Mutational analysis of a minibinder against a nucleotidyltransferase domain protein

The target is a polymerase beta nucleotidyltransferase domain-containing protein from Betaproteobacteria.

Target sequence: MINLDLLNELRRQIEILPIKTAYIFGSYATGTQTSDRDIDLLVITDDLSKIGAKAAFKPLGRKLNIKIDVLAISSAEFAAIDQTKEGFWSAVLKNAIPIKTE

Starting sequence of the 77-residue minibinder: MIEIIHEFFDDFIIVTFSDKKNNTLMIARDPKKETQIWFFLKKGKFIGKKDGKVKLTKKIFKEIVKKGKEEFIKKFQ

Computed backbone of the complex, before any changes:
């Protein structure tokens, strides 16, 4: 379901950045997307701000002609997530596809 | 030789400085804010970041290019 070229490009960008862990989530991860133009990316980083992480993927999005929506959290924020609680984080993580692990 | 590329997005203006050795300085800013974020990559790998602040004047573009080039040379020369 996921385009391998897209996945490889995402992995390459993630590897050059100070990102510890990354996931694809949302409709792309569940296979319910209506196009390949909107990708939701969760990144765990202690060295990039939330705005910095979004900025870092803008040139790649243009290169691939897609919108990359980046959600960035710290290692501490990620460790504090209670996936057993119904809500935003359980929805994000339920079908998240890992694309980088430490 | 330093290549300078300007990219305009809805939420960011990004100026990228690079050379043939794959060294890169990327300066990203929100056009409506005075803050800017600098990313340094040496041979294609992230080596650090720097936060900046600059007044929103009509000379901001020229200032960023001047300072970015100076810092690129200092960091990678």
């Amino acid at each position: 379901m996921i385009n391998l070229d897209l996945l490889n490009e995402l992995r390459r960008q993630i590897e050059i950045l100070p990102i510890k862990t990354a996931y694809i989530f949302g409709s792309y991860a569940t296979g319910t997307q209506t196009s390949d133009r909107d990708i939701d990316l969760l990144v765990i980083t202690d060295d990039l701000s939330k705005i910095g992480a979004k900025a870092a993927f803008k040139p790649l999005g243009r290169k691939l002609n897609i919108k990359i929506d980046v959600l960035a959290i710290s290692s501490a924020e990620f460790a504090a997530i209670d996936q057993t609680k119904e809500g935003f984080w359980s929805a994000v993580l339920k079908n998240a596809i890992p694309i980088k692990t430490e | 030789m330093i290549e300078i590329i300007h990219e305009f997005f809805d939420d960011f203006i990004i100026v990228t400085f690079s050379d043939k050795k794959n060294n890169t300085l990327m300066i990203a800013r929100d056009p409506k804010k005075e803050t800017q974020i600098w990313f340094f990559l040496k041979k294609g790998k992230f080596i650090g970041k720097k936060d900046g602040k600059v007044k929103l004047t009509k000379k901001i573009f020229k200032e960023i290019v001047k300072k970015g080039k100076e810092e690129f040379i200092k960091k990678f020369q």

All structures and binding effects described here are computed rather than measured, and may be mistaken.

1. The first variant changes binder isoleucine 37, which rests against target Ile51 and Gly52 from strand 4, to glutamine. With this mutation, the predicted verdict for binding is essentially no change. Gln37 hydrogen-bonds to target Ser49 and the backbone of Asp47 and Ser49, but binder Phe8 and Phe9 lose their contacts with target Arg62, and binder Asp11 its salt bridge to target Lys58. Gains and losses may cancel. The starting design remains the parent, the best sequence so far and the basis of the next variant.

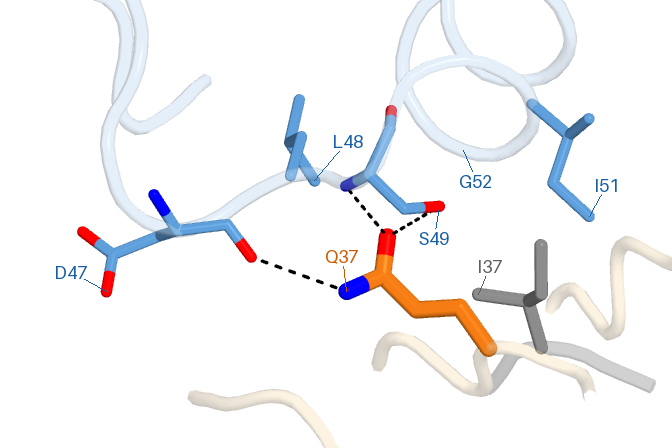
Isoleucine 37 to glutamine, with the old side chain in gray, the new one in orange, and target Asp47, Leu48, Ser49, Ile51 and Gly52 in blue. Only one of the repeated predictions is pictured each time, with dashes for its possible hydrogen bonds; the discussion ignores those that don't recur across predictions.

2. Also on strand 4, the mutation of phenylalanine 39 to leucine removes a ring that contacts target Leu48, Gly52 and Ala56. When it enters the parent, predicted binding improves greatly. Leu39 retains only Ala56 among those partners, while binder Met26 gains target Ala55 and binder Phe46 gains target Leu17. The smaller side chain may let the sheet settle better against the target helix. This variant becomes the parent.

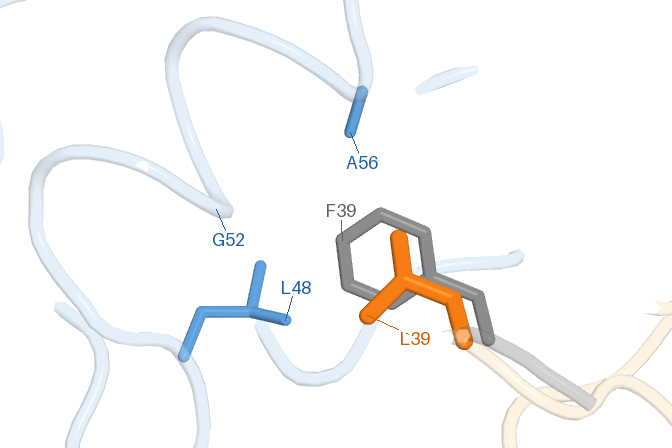
Phenylalanine 39 to leucine, with target Leu48, Gly52 and Ala56.

3. Changing glutamate 7 to lysine reverses a charge on strand 1, where the binder grazes target Pro59 and Arg62. Once lysine is in the sequence, affinity is expected to be far lower. The binder can no longer be placed reliably on the target. Repulsion between Lys7 and target Arg62 is a plausible cause, and Glu7 is kept.

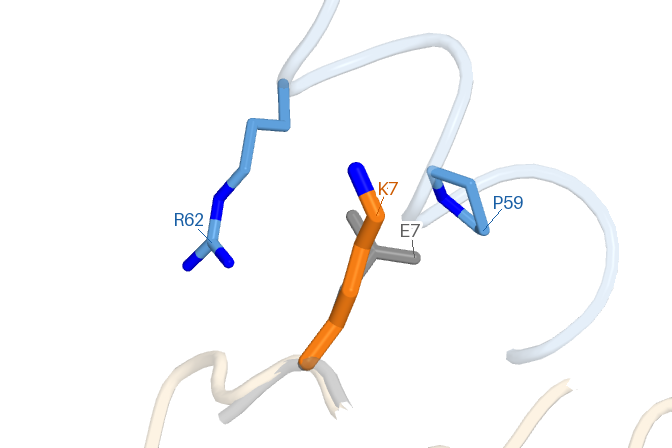
Glutamate 7 to lysine, superimposed on the parent's pose beside target Pro59 and Arg62.

4. On strand 3, methionine 26 to asparagine replaces a side chain lying against target Ala55. After this mutation, the computed affinity is much lower. Asn26 makes no persistent contact with the target, which suggests that a short polar amide cannot substitute for the long, flexible, nonpolar chain reaching this helix face. The parent retains Met26.

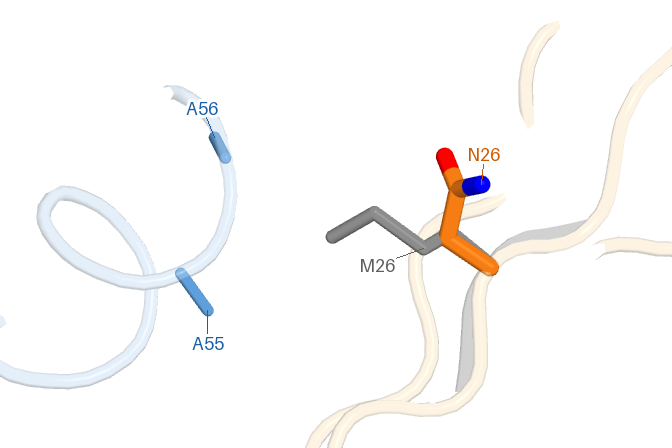
Methionine 26 to asparagine, with target Ala55 and Ala56.

5. Phenylalanine 46 to tryptophan enlarges a strand 5 residue that contacts target Leu17 and Pro18 and shares a main-chain hydrogen bond with target Ile16. Modelled affinity following the mutation turns out lower. Trp46 preserves the hydrogen bond and the Pro18 contact, but exchanges Leu17 for target Asp47. The larger ring probably fits less well, trading a nonpolar neighbor for a charged one, and it is not carried forward.

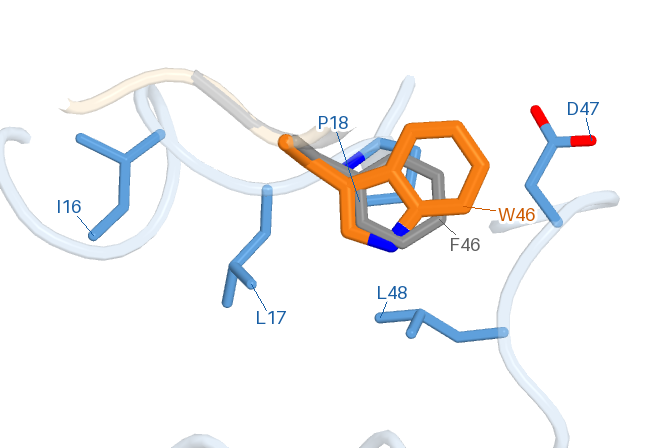
Phenylalanine 46 to tryptophan, with target Ile16, Leu17, Pro18 and Asp47.

6. This variant combines isoleucine 37 to tyrosine with leucine 39 to proline. In the parent, Ile37 meets target Ile51 and Gly52, and Leu39 meets target Ala56. If both are introduced, the prediction is severe impairment. No dependable binding geometry emerges. Proline lacks the amide hydrogen used in sheet pairing and may disrupt strand 4, although the bulk of tyrosine could also contribute. Neither is retained.

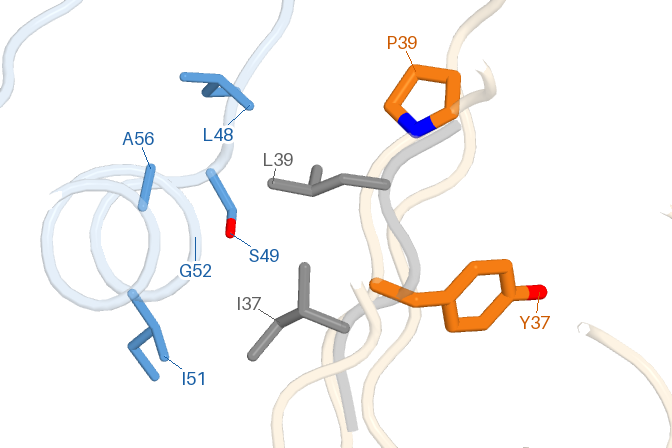
Isoleucine 37 to tyrosine and leucine 39 to proline, with target Leu48, Ile51, Gly52 and Ala56.

7. Phenylalanine 8 to isoleucine is paired with methionine 26 to tyrosine. The backbone of Phe8 hydrogen-bonds to target Arg62, and Met26 touches target Ala55. When the pair is placed in the parent, predicted binding declines sharply. The arrangement of the complex becomes uncertain. A rigid ring at position 26 might crowd the target helix, but its effect cannot be separated from that of Ile8, and the parent stands.

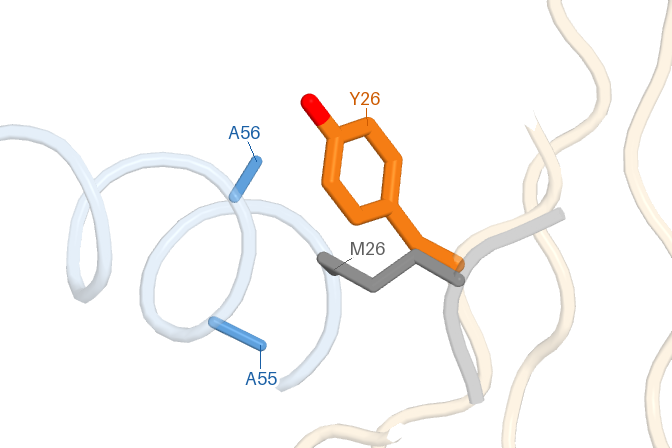
Methionine 26 to tyrosine, with target Ala55 and Ala56.

8. Phenylalanine 9 to tyrosine alters a loop residue lying against target Lys58 and Arg62, while isoleucine 37 to threonine alters the contact with target Ile51 and Gly52. Once both are present, expected affinity is lower. Tyr9 keeps only Lys58, and Thr37 merely brushes target Ser49, Ile51 and Gly52. Despite some new packing elsewhere, the binder loses the hydrogen bond from Phe8, the salt bridge from Asp11 and the contact of Leu41 with target Ile16. Looser packing at either mutated site could be responsible, and the variant is set aside.

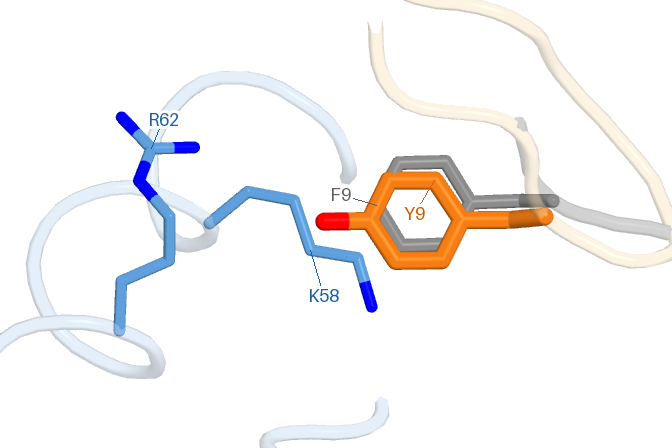
Phenylalanine 9 to tyrosine near target Lys58 and Arg62, with the parent superimposed on the new pose.

9. Two binder loops change together, through phenylalanine 12 to glutamine and glycine 44 to phenylalanine. Phe12 sits among target Ile51, Lys54, Ala55 and Lys58, whereas Gly44 only skims target Ile16. After these mutations, predicted affinity is far lower. The binder has no well-defined position on the target. Removing the Phe12 ring may cost a hydrophobic anchor, and replacing glycine may strain its loop. Both original residues stay.

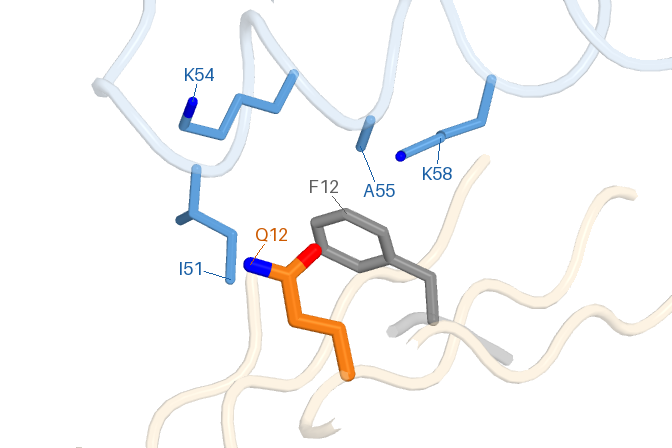
Phenylalanine 12 to glutamine, with target Ile51, Lys54, Ala55 and Lys58.

10. Glutamate 7 to leucine accompanies isoleucine 37 to methionine. Glu7 lies at the fringe of target Pro59 and Arg62, and Ile37 against target Ile51 and Gly52. Computed affinity following the two mutations turns out much lower, and the modelled complex is too uncertain to interpret. Loss of the negative charge near Arg62 would be consistent with variant 3, but Met37 may share responsibility. The parent is unchanged.

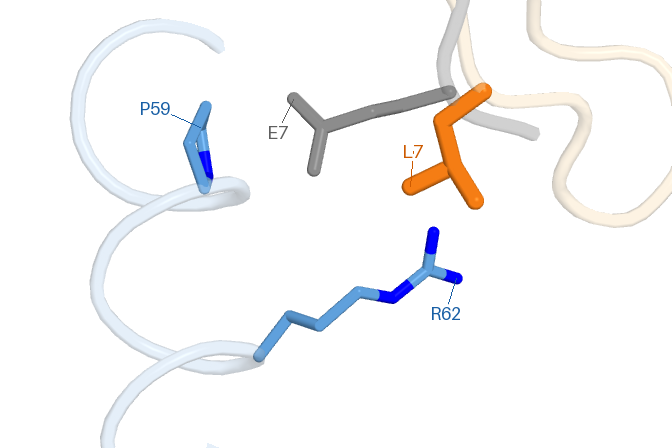
Glutamate 7 to leucine, superimposed on the parent's pose beside target Pro59 and Arg62.

11. Arginine 29 to isoleucine is combined with isoleucine 37 to glutamine. Arg29, on strand 3, has no lasting target contact, while Ile37 touches target Ile51 and Gly52. If both are introduced, the predicted verdict is improvement. Gln37 forms the hydrogen bonds seen in variant 1, with the same losses at target Lys58 and Arg62. Ile29 hardly reaches the target, but its neighbors Ala28 and Asp30 now contact target Ile51, and binder Ile14 gains target Ala55. Strand 3 may thus cover the surface that Ile37 vacates. Because variant 1 still carried Phe39, the comparison does not isolate either mutation. Both pass into the new parent.

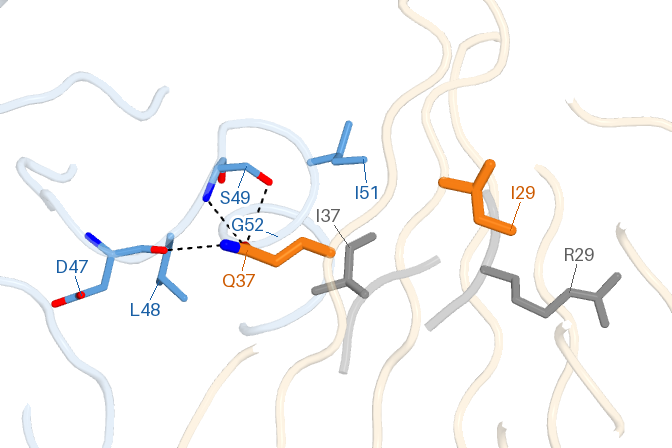
Isoleucine 37 to glutamine and arginine 29 to isoleucine, with target Asp47, Leu48, Ser49 and Ile51.

12. Glutamine 37 to methionine replaces the residue that contacts target Leu48 and hydrogen-bonds to target Asp47 and Ser49. When it is introduced into the parent, modelled binding declines. Met37 lies against target Leu48, Ser49 and Gly52 but makes no hydrogen bonds. Since the two side chains are similar in length, the amide's polar interactions with this loop probably account for the difference. Gln37 is retained.

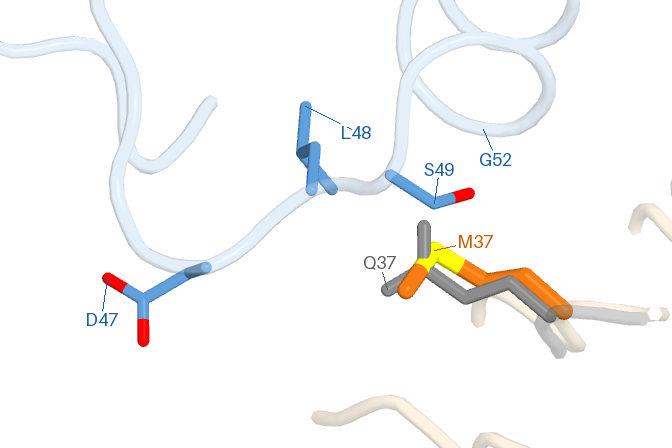
Glutamine 37 to methionine, with target Asp47, Leu48, Ser49 and Gly52.

13. Phenylalanine 9 to tyrosine now appears with leucine 39 to arginine. In the current parent, Phe9 contacts target Lys58, and Leu39 contacts target Leu48, Gly52 and Ala56. After the two mutations, expected affinity is far lower. The binder adopts a different pose, with Tyr9 at target Phe25, Asp40 and Leu71, and Arg39 at target Ala80 and Ile81. The original nonpolar patch may be unable to accommodate a charge, though arginine is not tested alone. The variant is discarded.

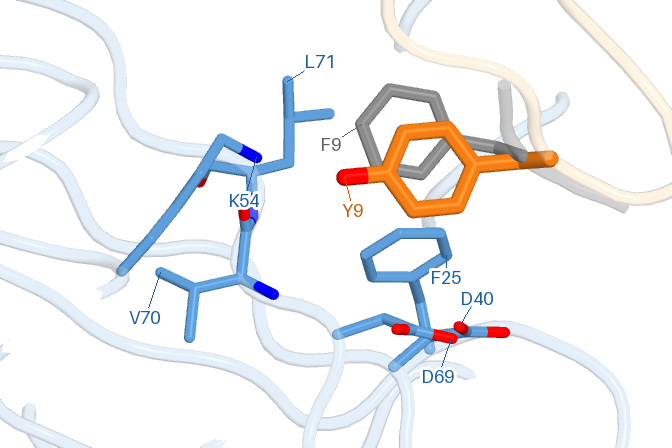
Phenylalanine 9 to tyrosine, with the parent superimposed on the new pose and target residues including Phe25, Asp40 and Leu71.

14. Lysine 49 to histidine changes a strand 5 residue that leans on target Asp47. Predicted affinity following this mutation turns out about the same. His49 maintains the contact, which suggests that a full positive charge is unnecessary here. The parent keeps Lys49.

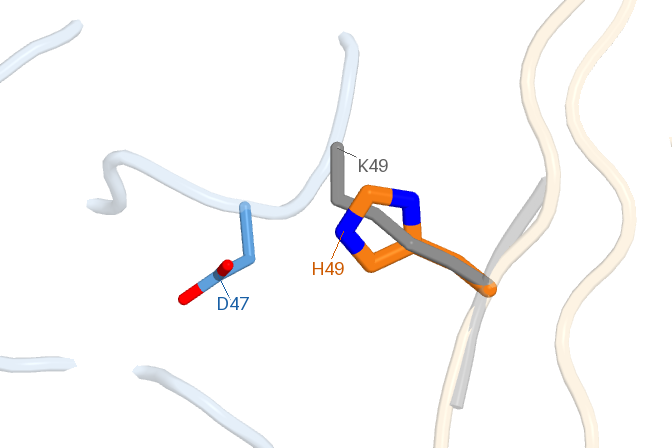
Lysine 49 to histidine, with target Asp47.

15. Alanine 28 to tyrosine and leucine 41 to tryptophan place aromatic rings on strands 3 and 4. Ala28 abuts target Ile51, and Leu41 makes marginal contact with target Ile16. If both are introduced, binding is predicted to be heavily impaired. No reliable placement of the binder results. Tyrosine may not fit the space that alanine occupies beside the helix, although tryptophan could also interfere. Neither is adopted.

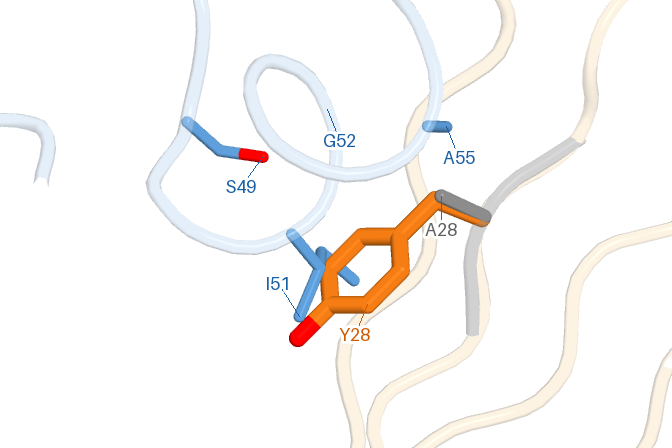
Alanine 28 to tyrosine, superimposed on the parent's pose beside target Ser49, Ile51, Gly52 and Ala55.

16. Phenylalanine 9 to leucine is joined by lysine 45 to valine. Phe9 rests on target Lys58, while Lys45, on strand 5, just reaches target Ile16. When both enter the parent, computed binding holds roughly steady. Leu9 and Val45 touch those respective partners only lightly. Both positions appear tolerant, unless opposing effects cancel, and the parent is retained.

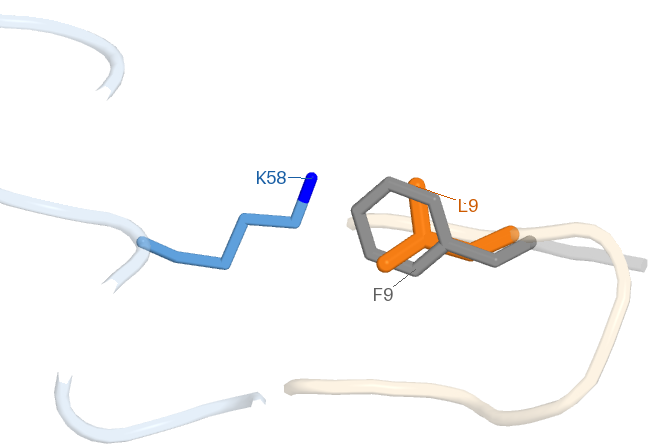
Phenylalanine 9 to leucine, with target Lys58.

17. Isoleucine 14 to leucine is paired with glutamine 36 to methionine. Ile14, on strand 2, contacts target Ala55 and Lys58, and Gln36, on strand 4, grazes target Ile51. Once both are in the sequence, predicted affinity is higher. Leu14 keeps the same partners and Met36 has no consistent target contact, but binder Asp11 gains a salt bridge to target Lys54 and binder Phe12 gains contact with target Ala55. The different branching of leucine may let the adjacent loop settle, though the contacts do not establish which mutation matters. Both are carried forward.

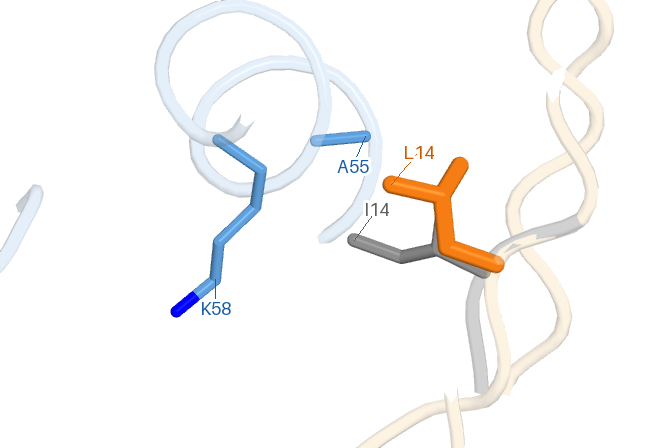
Isoleucine 14 to leucine, with target Ala55 and Lys58.

Variant 17 is the best design overall, with a confidently modelled interface and far better predicted binding than the start. It carries isoleucine 14 to leucine, arginine 29 to isoleucine, glutamine 36 to methionine, isoleucine 37 to glutamine and phenylalanine 39 to leucine.

Final sequence: MIEIIHEFFDDFILVTFSDKKNNTLMIAIDPKKETMQWLFLKKGKFIGKKDGKVKLTKKIFKEIVKKGKEEFIKKFQ

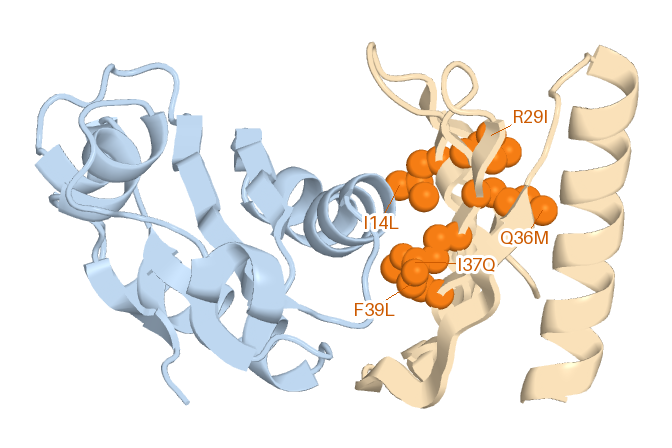
The final complex, with the target in pale blue, the binder in pale orange and the side chains that differ from the start as orange spheres.

The predictions favor a binder that covers the target helix from Ile51 to Pro59 with nonpolar side chains of suitable size. The clearest preferences are leucine over phenylalanine at binder position 39 and methionine over asparagine at 26. Binder Phe12, Leu14 and the small Ala28 complete this surface, although the evidence for them, as for Ile29 and Met36, comes only from paired mutations. Around it, the predictions favor a hydrogen-bonding glutamine at 37 for the target loop from Asp47 to Ser49, phenylalanine at 46 against target Leu17 and Pro18, and glutamate at 7 opposite target Arg62. Binder positions 9, 45 and 49 appear more permissive. The changes predicted to be worth avoiding are a positive charge at 7, a short polar residue at 26, methionine at 37 and a larger ring at 46, together with, less certainly, proline or arginine at 39, tyrosine at 26 or 28, and loss of the ring at 12.